# A minibinder against a Macrococcus NTF2 family protein

A tyrosine stands out from the strands of this target, a nuclear transport factor 2 family protein from Macrococcus, on a surface that mixes hydrophobic and charged side chains. A 91-residue helical minibinder is modelled against it. All structures and binding outcomes here are computational estimates, and none has been measured.

Target: MAYINFIMGWKNQDLQVLKEICDPGLKVFFVDSDNQQIEYDYHQFINLLDIRFQNVQDWQFDIINRYNRYDEELILSNVTRENSQQELIEPLAFCIFTFKKSKEPKLIRMYMETKLNQQKY

Starting binder: MEEESRKEIAYRILDRFLDYGLSDVLQNPSLTPSSFETFIESAMDLISILSPLNEEKGEEFLEKLESEVSKRAKNDPEYKEIYEKIKKKYQ

This is the structural model for those sequences.
Amino acid sequence: MAYINFIMGWKNQDLQVLKEICDPGLKVFFVDSDNQQIEYDYHQFINLLDIRFQNVQDWQFDIINRYNRYDEELILSNVTRENSQQELIEPLAFCIFTFKKSKEPKLIRMYMETKLNQQKY
Amino acid sequence: MEEESRKEIAYRILDRFLDYGLSDVLQNPSLTPSSFETFIESAMDLISILSPLNEEKGEEFLEKLESEVSKRAKNDPEYKEIYEKIKKKYQ
Repeated sequence: MAYINFIMGWKNQDLQVLKEICDPGLKVFFVDSDNQQIEYDYHQFINLLDIRFQNVQDWQFDIINRYNRYDEELILSNVTRENSQQELIEPLAFCIFTFKKSKEPKLIRMYMETKLNQQKY
Repeated sequence: MEEESRKEIAYRILDRFLDYGLSDVLQNPSLTPSSFETFIESAMDLISILSPLNEEKGEEFLEKLESEVSKRAKNDPEYKEIYEKIKKKYQ
């Protein structure tokens, strides 16, 4: 199951596992806390994770739903991150992971949005 | 009760996109054809994963998505062509 291996790789902060699971054509669409919209390709996403993984952090993934269609598996998840004092750093993010089903399943698309700065209302 | 909690989260995500999320992305002047394509694919993924939990809201999301795409494509038909190509994937 591709999403379990991906999540475990992320939780273990194992960049090599993530490099292997991410498809070279990966596109990530990210909306940050300032409502900035950024697209990352494979290299940019791996570099972002490399920077994030410089510190050990406690990552949690709460699966909201799963959907399977012909050659893809879709995962909707909340993501939270705690520092070493178990304080939430990023408590209100959600992600969609899209995996291509094959002999070696690959992450082909990711959408992520944080909710940290919802104060504009 | 996990199913009920998942439905509530799905409603909040859908409502967020209906209220401002779709408009904020699709009317952003900095959006490129590549970013538009990636976002539309992500929006179709979201519809696919959330509509089984709330079909009425899923239909409303799709209607809003098409409205915002039409606004984006008003003076640039490339965006409509990209959208229609992606829609064919989800038949």

Each variant is built from, and compared with, the reference: the best design so far. Substitutions are always in the binder.

## The binder's middle against the strands

Q: Binder S35 hydrogen-bonds to target E39, and S42 packs against that tyrosine, Y111. Would I regret ordering S35A with S42L?

A: Probably; predicted binding gets far worse, and no reliable pose emerges. Alanine lacks serine's hydroxyl and leucine may crowd Y111, but the two effects cannot be separated.

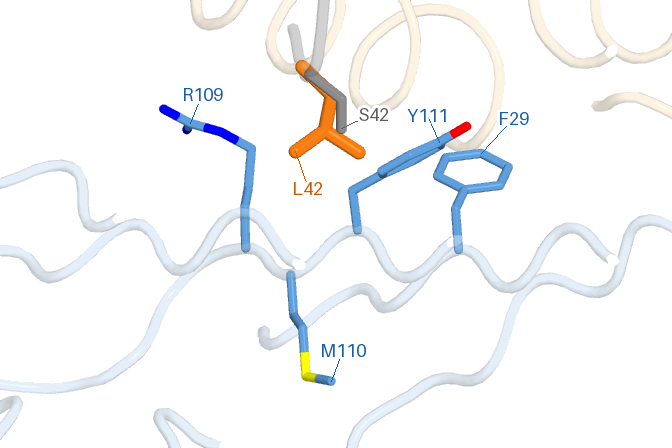
S42L is shown near target F29, R109 and Y111, with the old side chain gray, the new one orange and target residues blue. Here and below, any dashes link polar atoms that lie close in one sampled model; the text goes by what most predictions agree on, which may be fewer bonds.

Q: S48, on binder helix 3, rests on target Y67 and hydrogen-bonds to R69. Does S48T make the association less stable?

A: No, it is predicted to become more stable, and S48T enters the reference. Threonine gives up the R69 bond but touches target L74 as well as Y67. Its extra methyl probably suits this hydrophobic spot.

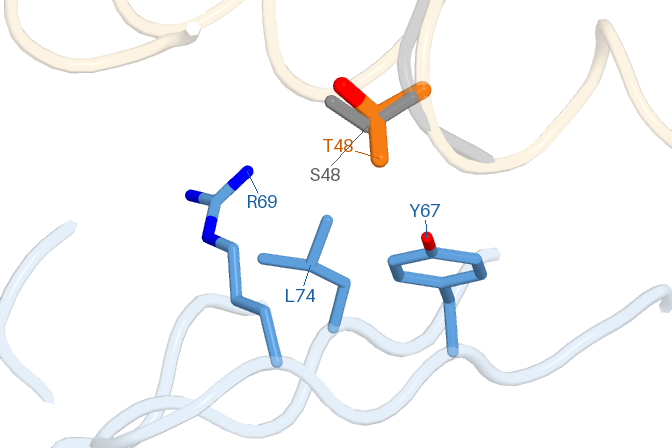
S48T is shown with target Y67, R69 and L74.

Q: Binder S35 now only grazes target F29 and E39. Would S35E be worth keeping?

A: No, predicted binding declines. Glutamate packs on both residues, but plausibly at the cost of bringing two negative charges together. Binder D24 also loses its salt bridge to target K115.

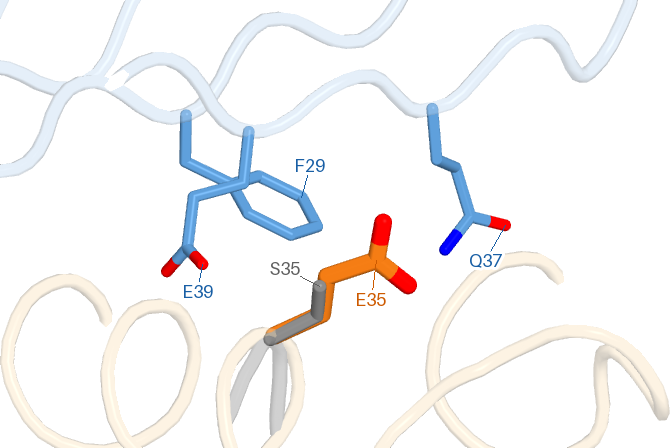
S35E is shown with target F29, Q37 and E39.

Q: V25, on binder helix 2, packs on target F29 and Q37. D45, on helix 3, forms salt bridges with target R69 and R109, hydrogen-bonds to T98 and touches L74. Would I regret ordering V25M with D45A?

A: Probably; the prediction is far worse, with no dependable placement of the binder. Losing the charge between the arginines is a likely cause, though the longer methionine could also contribute.

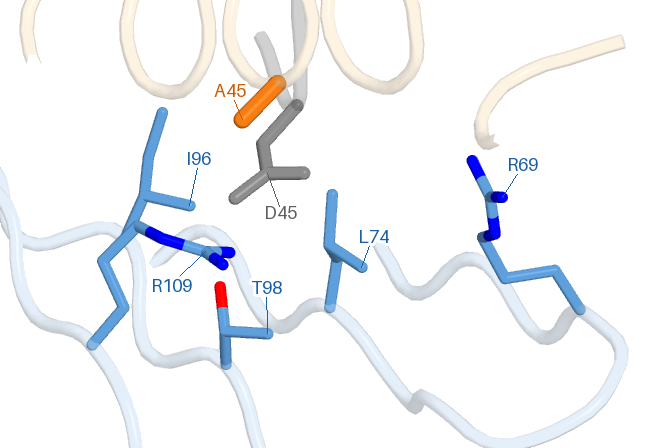
D45A is shown with target R69, L74, T98 and R109.

Q: Binder L31, in a loop, lies against target F29, while P52 in helix 3 has no consistent contact. Does L31A with P52R make the association less stable?

A: Yes, much less stable in the model. R52 reaches target Y67 and the backbone of N68, but A31 no longer holds onto the target. The new contacts may not repay the lost cover over F29, or removing proline may alter the helix.

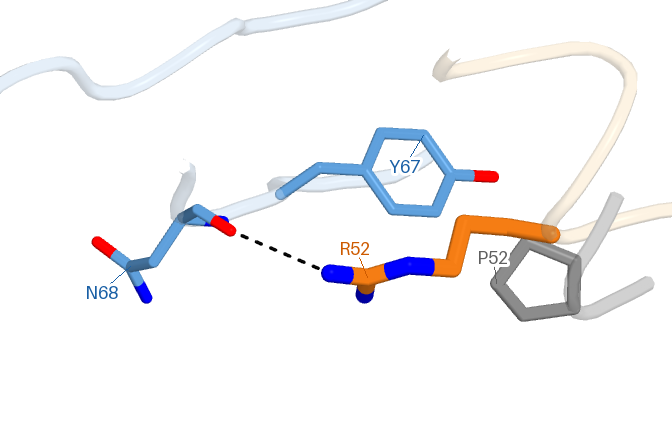
P52R is shown with target Y67 and N68.

Q: Binder D45 bridges target R69 and R109, although it also sits near the like-charged E72. Would D45K be worth keeping?

A: No, predicted binding falls sharply, and no trustworthy pose is found. Lysine puts a positive charge between two arginines, which probably outweighs any attraction to E72. This single substitution ties the loss to position 45.

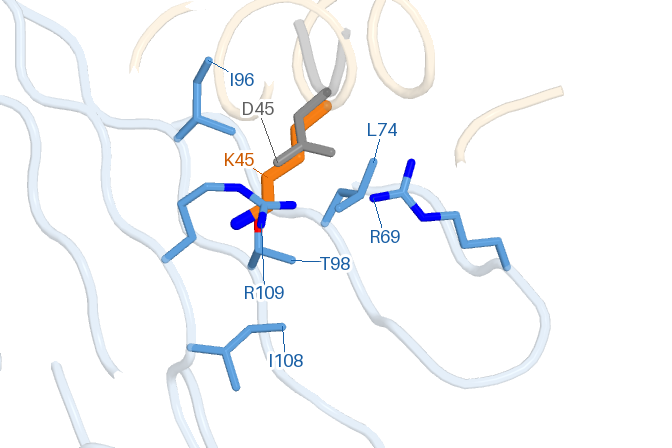
D45K is laid onto the earlier design's pose, among target R69, L74, T98 and R109.

## The edge at target I64 and N65

Q: R6, on binder helix 1, packs against target I64. Would I regret ordering R6L?

A: Probably; computed binding gets far worse. Leucine still touches I64, but the binder shifts and its F17 leaves target F94. The local contacts do not explain why.

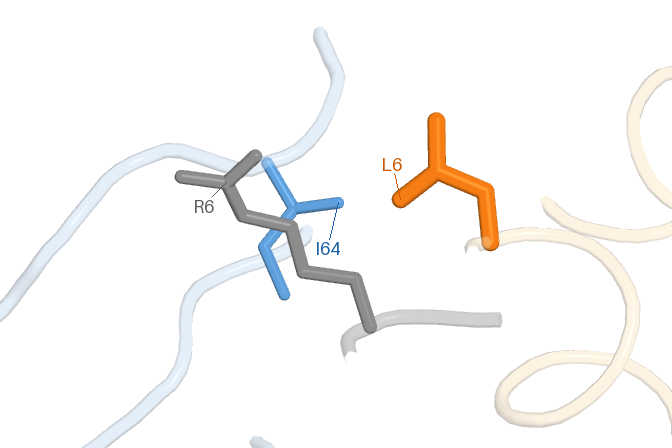
R6L is shown beside target I64, with the old binder laid onto the new pose.

Q: L53, on binder helix 3, just brushes target N65. Does L53I make the association less stable?

A: No, predicted stability rises, and L53I joins S48T in the reference. Isoleucine packs on N65. Helix 1 also changes its contacts, with A10 replacing R6 and I9 against target I64, and L14 meeting F94. Branching nearer the backbone may seat the helices better.

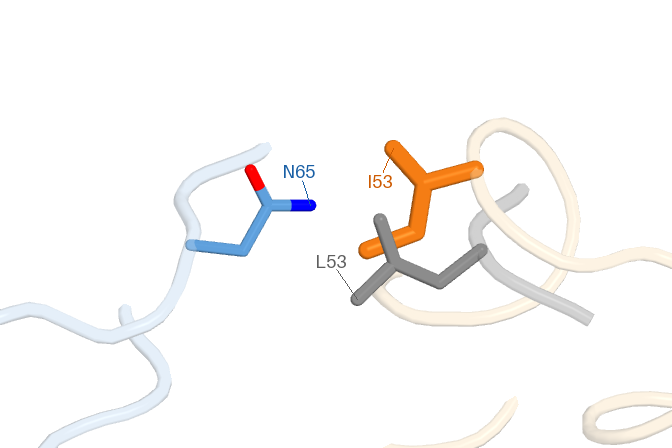
L53I is shown beside target N65.

## Aromatic and polar contacts across the site

Q: Binder F17 packs on target F94, Y111 and L116, and the loop residue Y20 on L116 and K120. Would F17A with Y20M be worth keeping?

A: No, predicted binding declines steeply. The pose moves, A17 scarcely reaches Y111, and M20 lies against target V31, N35, Q36 and Q37. Removing a ring from an aromatic cluster is probably costly, but neither substitution is tested alone.

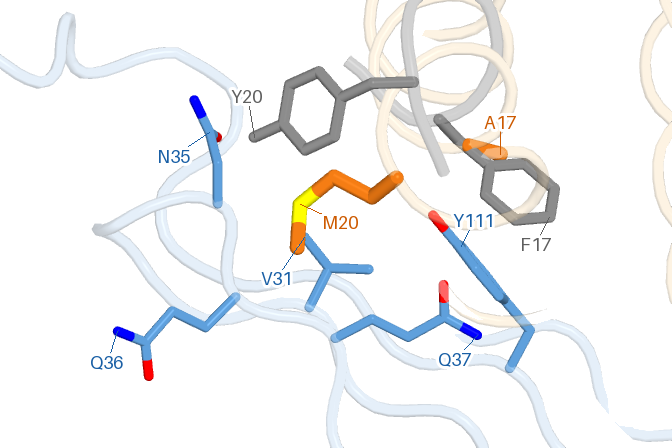
Y20M and F17A are shown with target V31, N35, Q36, Q37 and Y111, the old binder laid onto the new pose.

Q: In the current reference, binder S35 packs on target F29 and hydrogen-bonds to E39. Would I regret ordering S35E here?

A: Probably; this time the prediction is far worse. Glutamate touches both residues, but the hydrogen bonds vanish and the binder shifts. Repulsion from E39 would account for both S35E results.

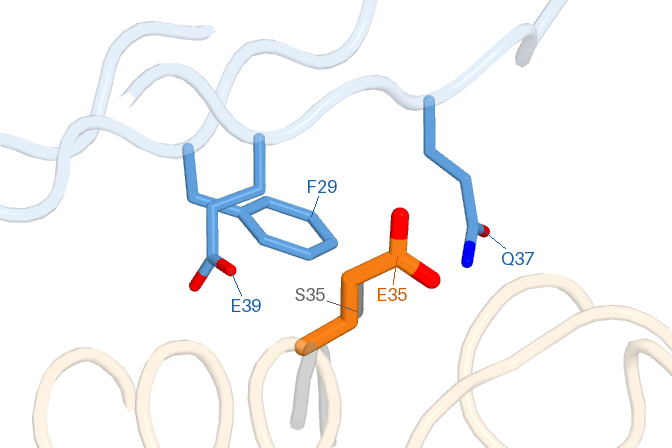
S35E is shown again with target F29, Q37 and E39.

Q: Y90, on binder helix 5, packs on target R69 and hydrogen-bonds to R109. Does Y90W make the association less stable?

A: Yes, the modelled association weakens. Tryptophan keeps the R69 packing but not the R109 bond, suggesting that tyrosine's hydroxyl is more useful here than a larger ring.

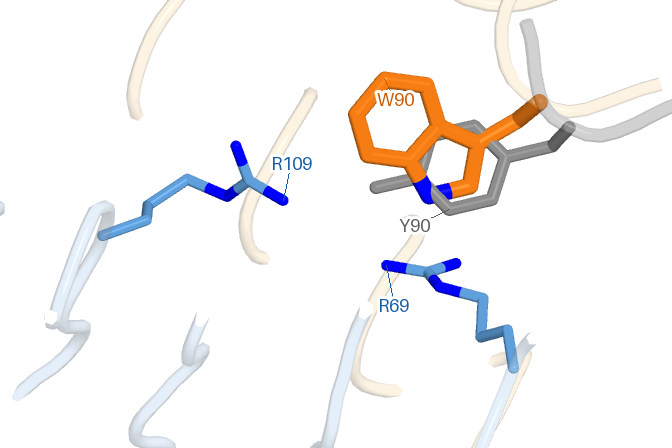
Y90W is shown with target R69 and R109.

Q: D24, on binder helix 2, forms a salt bridge with target K115 and a backbone hydrogen bond with Q37. Would D24L be worth keeping?

A: No, predicted binding drops heavily. Leucine retains the backbone bond and touches target N35, but the salt bridge is gone and the pose changes. The charge pair may help position the binder.

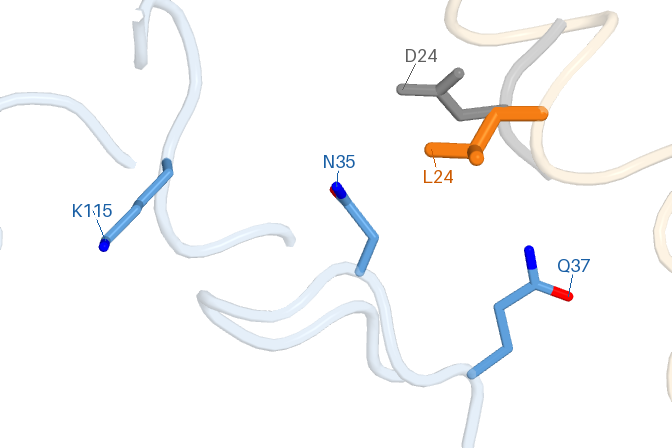
D24L is shown with target N35, Q37 and K115.

## Helices 1 and 3

Q: Binder I13 touches target P91, F94, L116 and N117. I49 packs on target N65, L74, I75 and L76, and its backbone bonds to N65. Would I regret ordering I13L with I49S?

A: Probably; binding is predicted to be far worse. In a shifted pose, L13 touches only target L92, and S49 only Y67. Serine seems too small and polar for the L74–L76 patch, though I13L may share the blame.

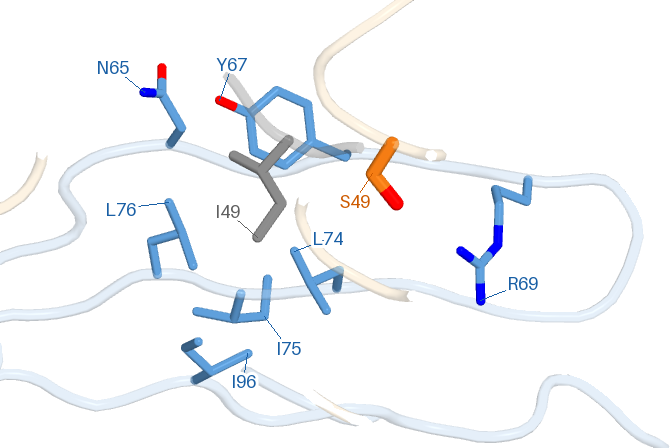
I49S is shown with target N65, Y67, L74, I75 and L76.

Q: S34, on binder helix 3, hydrogen-bonds to target E39. Does S34Y make the association less stable?

A: Yes, by a wide margin in the prediction. Tyrosine packs on target K27 and E39 but loses the hydrogen bond, and binder F17 and Y20 leave target L116. Its bulk may disturb contacts well beyond its own position.

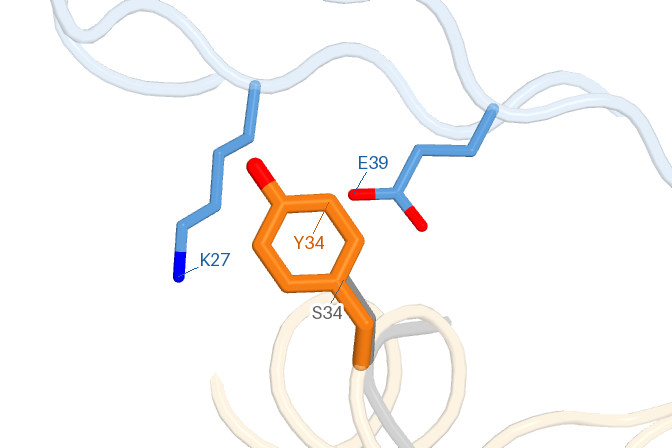
S34Y is shown with target K27 and E39.

Q: Binder R12 forms a salt bridge with target E90, and D45 still bridges R69 and R109. Would R12K with D45L be worth keeping?

A: No, computed binding is far poorer, with no convincing pose. R12K preserves its charge, so D45L is the likelier cause, although it is not isolated. Every replacement tried at 45 removes the negative charge and accompanies the same collapse.

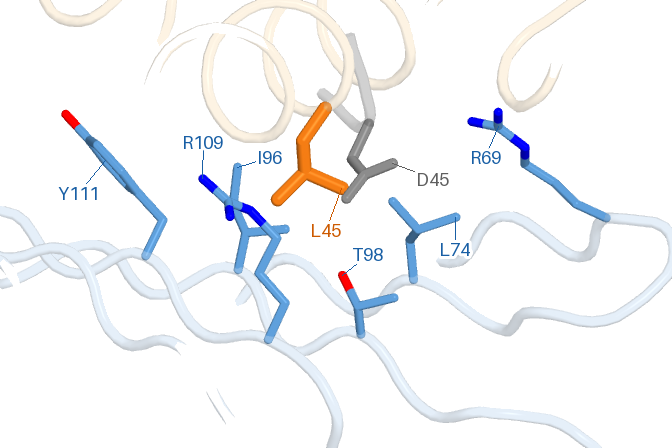
D45L is shown with target R69, L74, T98 and R109.

Q: Binder R16 forms a salt bridge with target E90, packs on L116 and bonds to its backbone. Binder E41 packs on target R109 and forms a salt bridge with it. Would I regret ordering R16H with E41L?

A: No, predicted binding improves, and both enter the reference. H16 hydrogen-bonds to target E113 and packs on E113, K115 and L116, while L41 keeps the R109 packing. Binder R6 also returns to target I64. Closer packing may compensate for the lost salt bridges, but neither substitution can be credited alone.

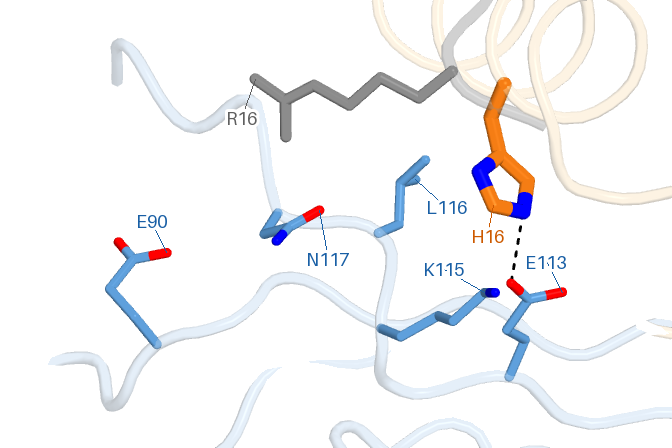
R16H is shown with target E90, E113, K115 and L116.

## The whole interface

The best design carries R16H, E41L, S48T and L53I. It is predicted to bind far better than the starting binder, and its interface is modelled with confidence.

Final binder: MEEESRKEIAYRILDHFLDYGLSDVLQNPSLTPSSFETFILSAMDLITILSPINEEKGEEFLEKLESEVSKRAKNDPEYKEIYEKIKKKYQ

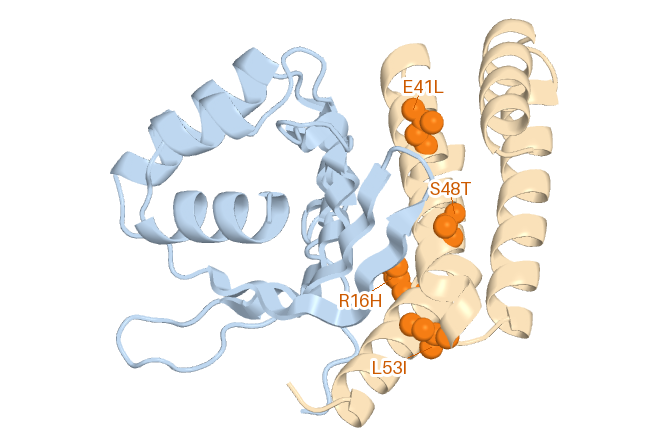
The final complex shows the target in pale blue, the binder in pale orange and the side chains that differ from the start as orange spheres.

Above all, the predictions favor a negative side chain at binder position 45, between target R69 and R109. They also favor D24 opposite target K115, the Y90 hydroxyl near the arginines, and small serines at 34 and 35 beside target E39.

Hydrophobic packing carries much of the remaining modelled interface: binder F17 on target F94 and Y111, I13 on L76 and F94, I49 on L74–L76, and V25 and L31 on F29. Support for these comes from contacts and paired substitutions, so their individual worth is uncertain. Threonine suits position 48, and H16 with L41 is favored as a pair. Isoleucine is preferred at 53, perhaps indirectly, since it has no steady target contact in the final model.

The predictions argue against removing or reversing the charge at 45, placing glutamate at 35 or tyrosine at 34, putting leucine at 6 or 24, and swapping Y90 for tryptophan.